Designing a small helical binder for the histidine kinase BarA

Much of this site on the signal transduction histidine-protein kinase BarA is oily, yet lysines stand among its hydrophobic side chains and a loop exposes polar backbone beside them. A binder has to cover the oily surface without burying those polar groups unpartnered.

The target sequence: MKVLYIDDSPLQIKLMGIFLKNNPKLELVPAQSGKEGIYKAQNEPTDIILLDMEMPEMDGEAVLKALKQSHLTSDIPVIMFTSSDEPGLEEKLVNLGAAAFLKKPHGIQALNNTITMVIDRAN

The starting design, an 86-residue minibinder: MSLKDLLRELAEEFKDIKADEDDKVEAIFYLLEAFGVKISKYAYGELKKKVRALIEAAEKRDEKKADEAAEELVEKAMEIEKEDNQ

In silico complex, binder last:
């Protein structure tokens, strides 16, 4: 299964690769910007999107909206990641079409369980 | 792969990735917490010192010191868990 991870931080992309290392069925596909992420989701097979909220050029909310507005990508489930404690953020993102929400830091079991749950629901 | 091996793998990226020290420290703590290390406020300072030693050794490309720093970091993390679970 192909997991598109959208995060502008090369360090965070490397760390996500480490987190997913114990699940050999998952193939991590990185994207270092919202524009690159949207392009890859539209042009390559993608089973699930992991999307960082805090990106400087195009925030994760804008990327989520763009993905959900296009028929090419609207059916791909999106898990949102943030370190923010902003009240009501999770409900807002779910209302925008996010499949799930993970606050950083999270445990590796929580990550894997959320990915599995989201993939199972999409099927 | 052991937790030490994962810490070494992450730290090896520090020589090629331009990030400030706080981001590197946060990434290592994120890895520790993701793998079940519970970090109390009383242990944070001691763990941070060992995290900084790993970062410094990796950035200097000193493989022996980086391996020693990763081992000491894992040993300290396990010591804290043992004390919490007596």
């Amino acid at each position: 299964m192909k997991v598109l991870y959208i995060d502008d931080s090369p360090l965070q992309i490397k760390l996500m690769g480490i987190f997913l290392k114990n699940n050999p069925k998952l193939e991590l596909v990185p994207a270092q910007s919202g524009k690159e992420g949207i392009y890859k989701a539209q042009n390559e097979p993608t089973d699930i999107i992991l999307l960082d909220m805090e990106m400087p050029e195009m925030d994760g909310e804008a990327v989520l909206k763009a993905l959900k507005q296009s028929h090419l990508t609207s059916d791909i489930p999106v898990i949102m990641f943030t370190s923010s404690d902003e009240p009501g953020l999770e409900e807002k993102l779910v209302n925008l079409g996010a499949a799930a929400f993970l606050k950083k830091p999270h445990g590796i079991q929580a990550l894997n369980n959320t990915i599995t749950m989201v993939i199972d629901r999409a099927n | 792969m052991s937790l030490k091996d994962l810490l070494r793998e992450l730290a090896e990226e520090f020589k090629d990735i331009k990030a400030d020290e706080d981001d590197k420290v946060e990434a290592i703590f994120y890895l520790l917490e993701a793998f079940g290390v519970k970090i109390s406020k009383y242990a944070y300072g001691e763990l941070k010192k060992k995290v900084r030693a790993l970062i410094e050794a990796a950035e200097k490309r000193d493989e022996k010191k980086a391996d020693e720093a990763a081992e000491e970091l894992v040993e300290k993390a396990m010591e804290i868990e043992k004390e919490d679970n007596q």

Every structure and outcome here came from a computer prediction, and none was measured at the bench.

The target presented a helical stretch bearing P10, L11, Q12, K14, L15, I18, F19 and K21, along with K104, P105 and H106 in a loop and I108 just beyond. The binder met these with its first two helices and the loop between them. Each mutant was compared with the parent sequence, meaning the best design up to that point. Replacements always refer to the binder.

The first mutant, L10->K + E13->D, was predicted to be very harmful. In the binder's first helix, L10 had rested against the target's I18, and E13 had formed a salt bridge with the target's K14. The mutant could not be placed reliably on the target. A charge beside isoleucine and an acid with less reach were both plausible causes.

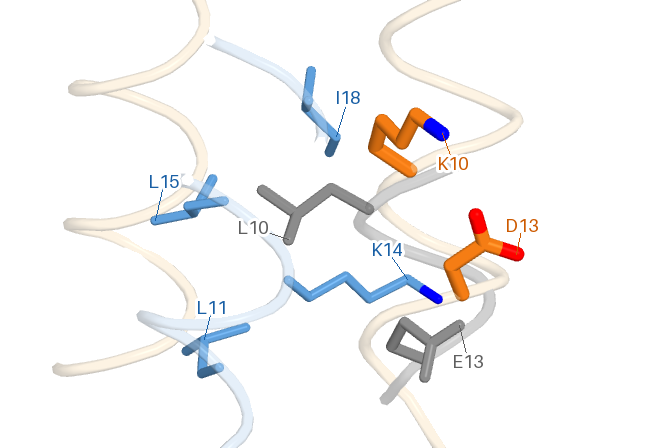
L10->K + E13->D near the target's L11, K14, L15 and I18, with old side chains in gray, new ones in orange and target residues in blue. Throughout, dashed lines are the polar contacts of just the one model drawn; some don't hold up in repeat predictions, and the text doesn't count them.

M1->Q + D16->E came out ahead in the prediction. The binder's M1 had simply leaned on the target's K21, whereas glutamine kept that contact and added a hydrogen bond, as its amide is well suited to do with lysine. Position 16 had no lasting contact either way. Elsewhere, binder K24 picked up target L11 and binder A34 packed against target I108. The hydrogen bond may have helped, though it was not tested alone. Both replacements entered the parent sequence.

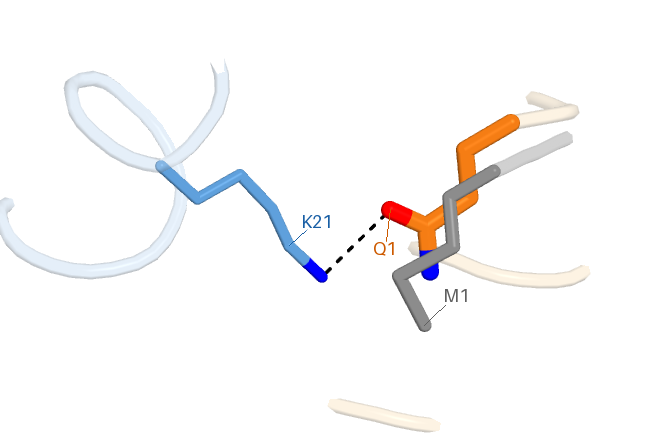
M1->Q beside the target's K21.

I17->Y + F35->W scored below the new parent sequence. Tyrosine in the binder's loop still covered the target's P10 and L11, but tryptophan in the second helix gave up the phenylalanine's contact with target F19 and only grazed I108. The salt bridge to target K14 also shifted from binder E13 to E9. The larger rings apparently fitted less well.

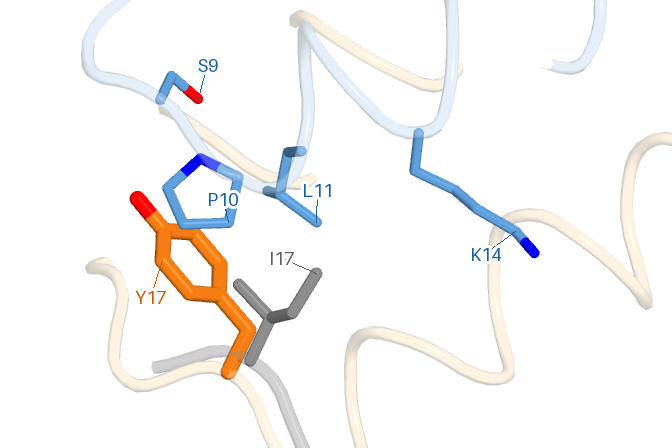
I17->Y with the target's S9, P10, L11 and K14.

E9->D + A34->G was expected to hurt badly. Binder E9 had lain against target I18 and paired with K21, and the shorter aspartate did neither here. Glycine preserved the backbone hydrogen bond from binder position 34 to target I108 but lost alanine's packing against F19 and I108. Binder K24 also left target L11. Removing alanine's methyl group could have both opened a gap and loosened the second helix.

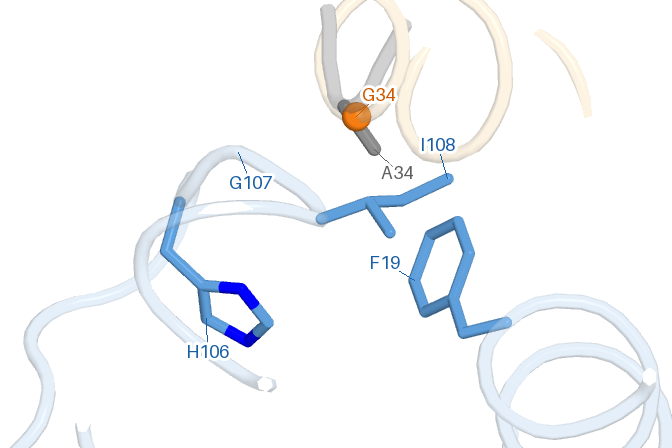
A34->G next to the target's F19, H106, G107 and I108.

With I17->L + Y30->H, the prediction fell behind the parent sequence. Leucine touched the same target residues as isoleucine, P10 and L11. Binder Y30 had stretched across the target's Q12, L15, F19, K104, P105 and H106, hydrogen bonding to the last. Histidine still found a hydrogen bond, to the H106 backbone, but no longer reached Q12 or K104. The smaller ring's reduced coverage seemed the likelier cost.

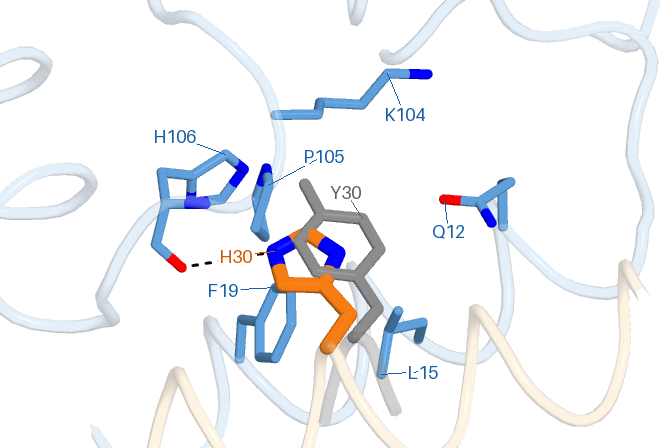
Y30->H among the target's Q12, L15, F19, K104, P105 and H106.

F14->Q + A19->L + Y30->H + F35->M came out far behind in the prediction, with no dependable arrangement of the complex. Binder F14 and A19 had both contacted target L11, and binder F35 had covered target F19 and I108. Besides shrinking Y30 again, this mutant removed both phenylalanine rings and set a polar amide beside a leucine. The losses may have compounded.

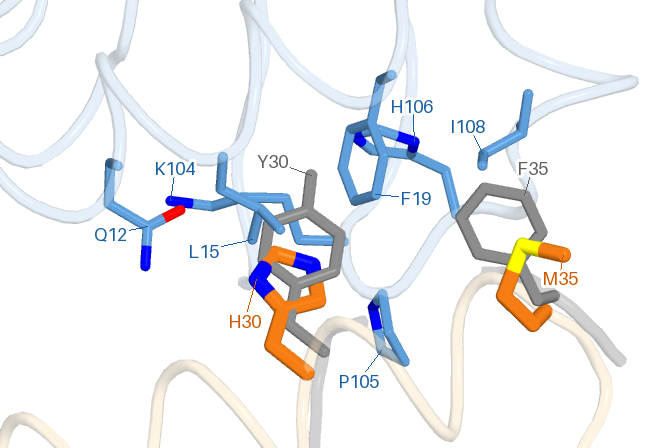
Y30->H and F35->M with the target's L15, F19, K104, P105, H106 and I108.

I17->K + L31->N + E33->P + A34->N was predicted to be severely harmful, and its position on the target was uncertain. The original residues had all met nonpolar parts of the target: I17 lay on P10 and L11, L31 on L15, E33 on P105, and A34 on F19 and I108. Lysine and asparagine are costly to bury against such surfaces, and proline, lacking a backbone NH, may have distorted the second helix.

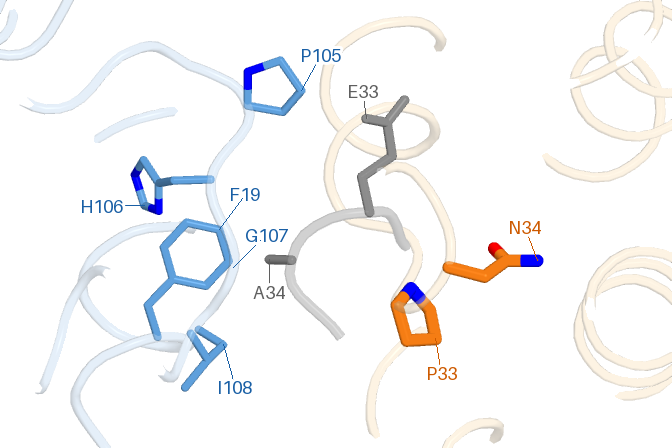
A34->N and E33->P, with the mutant overlaid on the earlier design's pose, near the target's F19, P105, H106 and I108.

K24->I + A27->N scored far below the parent sequence. In the binder's second helix, K24 had contacted target L11, while A27 only brushed target L15. The mutant had no trustworthy placement. Those modest contacts hardly explained so large a drop, though alanine may have occupied a space too tight for asparagine.

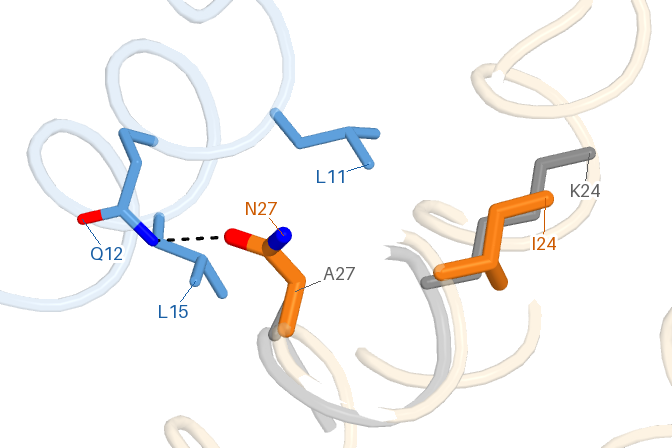
A27->N and K24->I facing the target's L11, Q12 and L15.

Although chemically conservative, E9->D + I17->V was expected to hurt a great deal. Valine retained the contacts with target P10 and L11. Aspartate again let go of target I18 and K21, and binder K24 slipped off L11. The missing salt bridge may have mattered in this particular sequence, but the two replacements could not be separated.

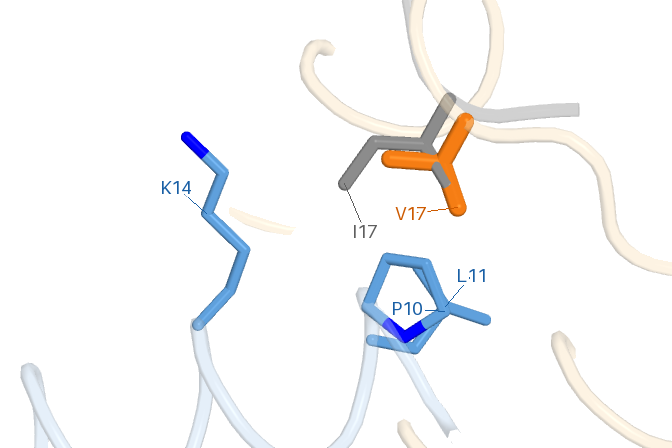
I17->V against the target's P10, L11 and K14.

L6->M + E9->D + D23->Q + K48->L was predicted to be helpful. Binder L6 had touched target I18, and the longer, more flexible methionine reached I108 as well, although binder F35 lost its own contact with I108. This time D9 kept both the packing on target I18 and the salt bridge with K21, so aspartate's reach evidently depended on its surroundings. Binder position 23 skimmed target L11 before and after, and position 48, in the third helix, made no sustained contact. No single replacement could take the credit, and all four joined the parent sequence.

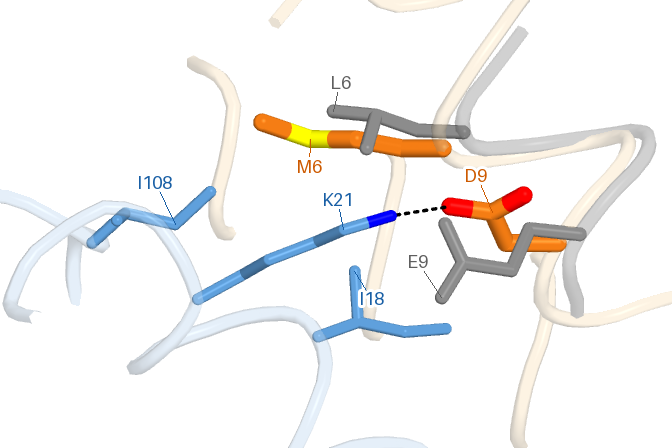
E9->D and L6->M with the target's I18, K21 and I108.

The prediction put L31->W + A34->L far behind this parent sequence. Binder L31 had packed against target L15 and F19, while A34 sat on F19 and held the backbone hydrogen bond to I108. No convincing complex emerged for the mutant. Both new side chains were hydrophobic, so bulk was the probable trouble, since a bond between backbones needs the chains to approach closely.

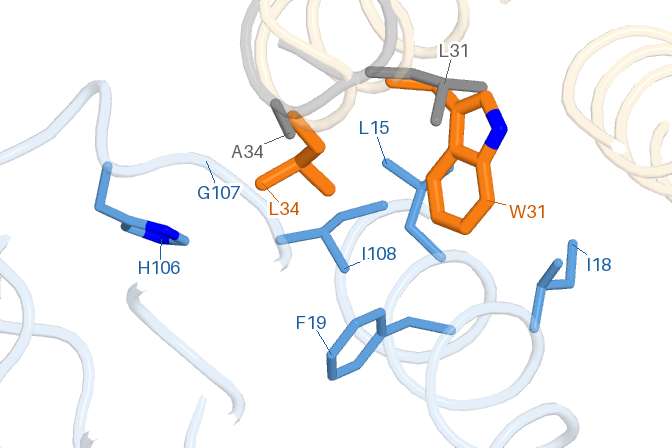
A34->L and L31->W near the target's L15, I18, F19, H106 and I108.

M6->W + Q23->D + K24->E + A27->M also scored far below the parent sequence and yielded no reliable binding mode. Binder M6 had spanned target I18 and I108, Q23 and K24 had lightly touched L11, and A27 had brushed Q12 and L15. Crowding by tryptophan or methionine could have been responsible, as could new negative charges beside a leucine.

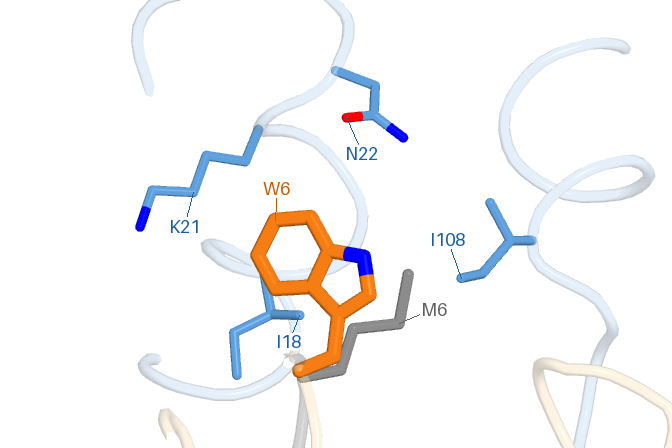
M6->W with the target's I18, K21, N22 and I108.

I17->V + A66->I came out ahead in the prediction. Valine touched target P10, L11 and K14, just as isoleucine had, and binder position 66, in the fourth helix, had no persistent target contact with either residue. The contacts therefore did not explain the gain. Valine had earlier appeared in a losing mutant, which suggested that its effect depended on the rest of the sequence. Both replacements were carried forward.

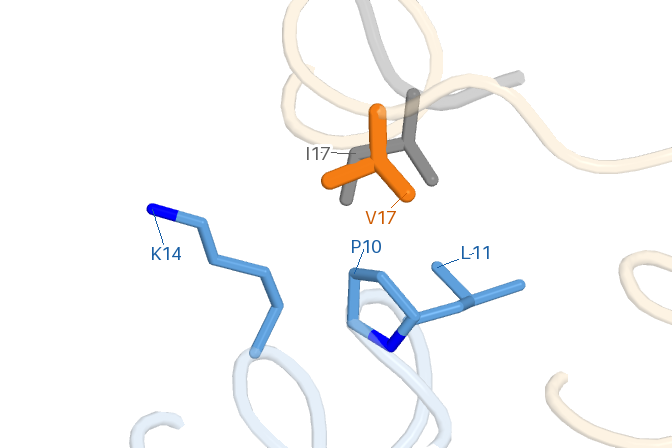
I17->V beside the target's P10, L11 and K14.

E13->V + F14->L + Y30->V + E33->Q was expected to hurt. Binder V13 still touched target K14 but could not form a salt bridge. V30 kept only target L15 and F19, losing Q12 and the loop from K104 to H106, hydrogen bond included. Binder L14 and Q33 preserved the contacts with L11 and P105 respectively, while V17 drew away from P10 and K14. The valines seemed too short and nonpolar to do the old jobs.

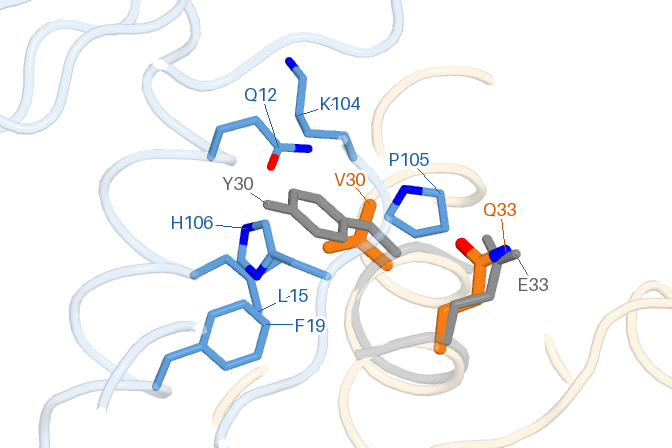
Y30->V and E33->Q with the target's Q12, L15, F19, K104, P105 and H106.

D9->N + F14->M + V17->I + A19->I was predicted to be strongly harmful. Neutral asparagine stayed against target I18 but gave up the salt bridge with K21. Binder positions 14, 17 and 19 all remained on target L11, and binder L10 joined them, though position 17 lost K14. The missing charge may have contributed, and so may a poorer fit around L11.

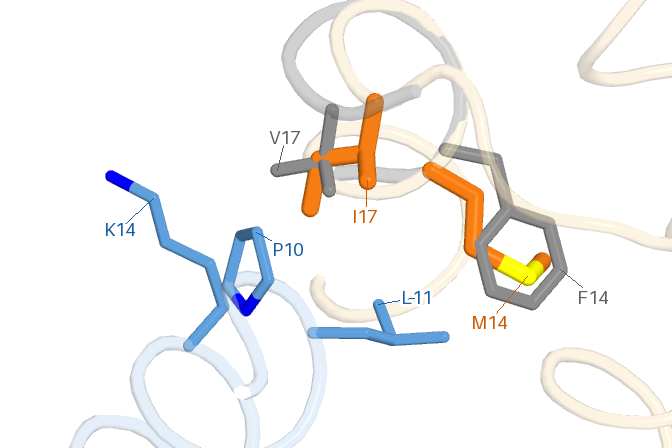
V17->I and F14->M around the target's P10, L11 and K14.

R61->G + E75->R was predicted to be harmless, scoring about level with the parent sequence. Neither position, one in a binder loop and one in the fourth helix, held a target contact before or after, which fitted the neutral result. The parent sequence stayed as it was.

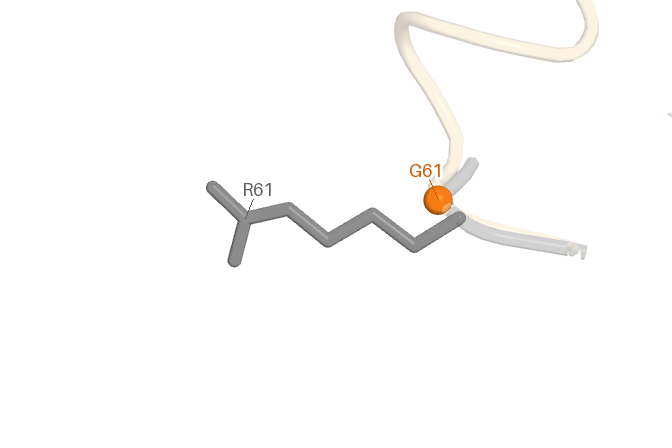
R61->G, with no target residue near enough to be drawn.

A27->S + Y30->E came out far behind in the prediction. Serine maintained alanine's contact with target L11, but glutamate exchanged all of tyrosine's packing and its bond to H106 for a hydrogen bond to target Q12. Binder A34 traded its backbone bond with I108 for one to target Q109, and binder M6 lost I108. The interface appeared to have shifted once an acid replaced the ring.

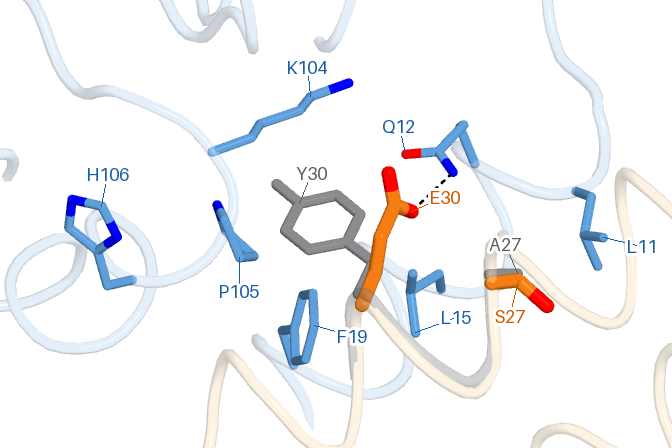
Y30->E and A27->S with the target's L11, Q12, L15, F19, K104, P105 and H106.

The best design overall carried M1->Q + L6->M + E9->D + D16->E + I17->V + D23->Q + K48->L + A66->I. It scored far above the starting design, and its interface was predicted with confidence.

Its sequence: QSLKDMLRDLAEEFKEVKADEDQKVEAIFYLLEAFGVKISKYAYGELLKKVRALIEAAEKRDEKKIDEAAEELVEKAMEIEKEDNQ

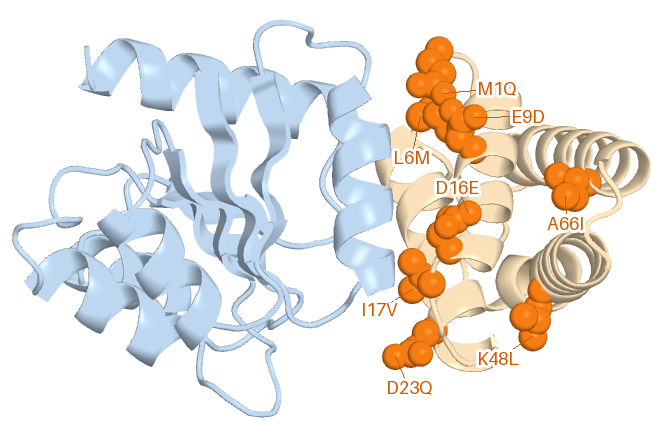
The whole final complex, with the target in pale blue, the binder in pale orange and side chains that differ from the start as orange spheres.

For this target, the predictions favored a closely fitted hydrophobic interface with acids at its edge. On the binder's second helix, they favored tyrosine at position 30, spanning the target's L15, F19 and the loop around P105 while hydrogen bonding to H106. Mutants with histidine, valine or glutamate there all fell behind, though each carried other replacements. The preferred designs also kept L31 against target L15 and F19, and small alanines at 27 and 34, the latter close enough to bond with the backbone of target I108.

On the binder's first helix and adjoining loop, the predictions favored methionine at 6 and leucine at 10 over target I18, with F14, V17 and A19 gathered around target L11. They favored acids at 9 and 13 to pair with the target's K21 and K14, with aspartate at 9 making its bridge in only some sequences. Mutants expected to do worse tended to put polar or charged groups on the oily patch, remove those salt bridges, or push tryptophan and other bulky side chains into spaces that smaller ones already filled.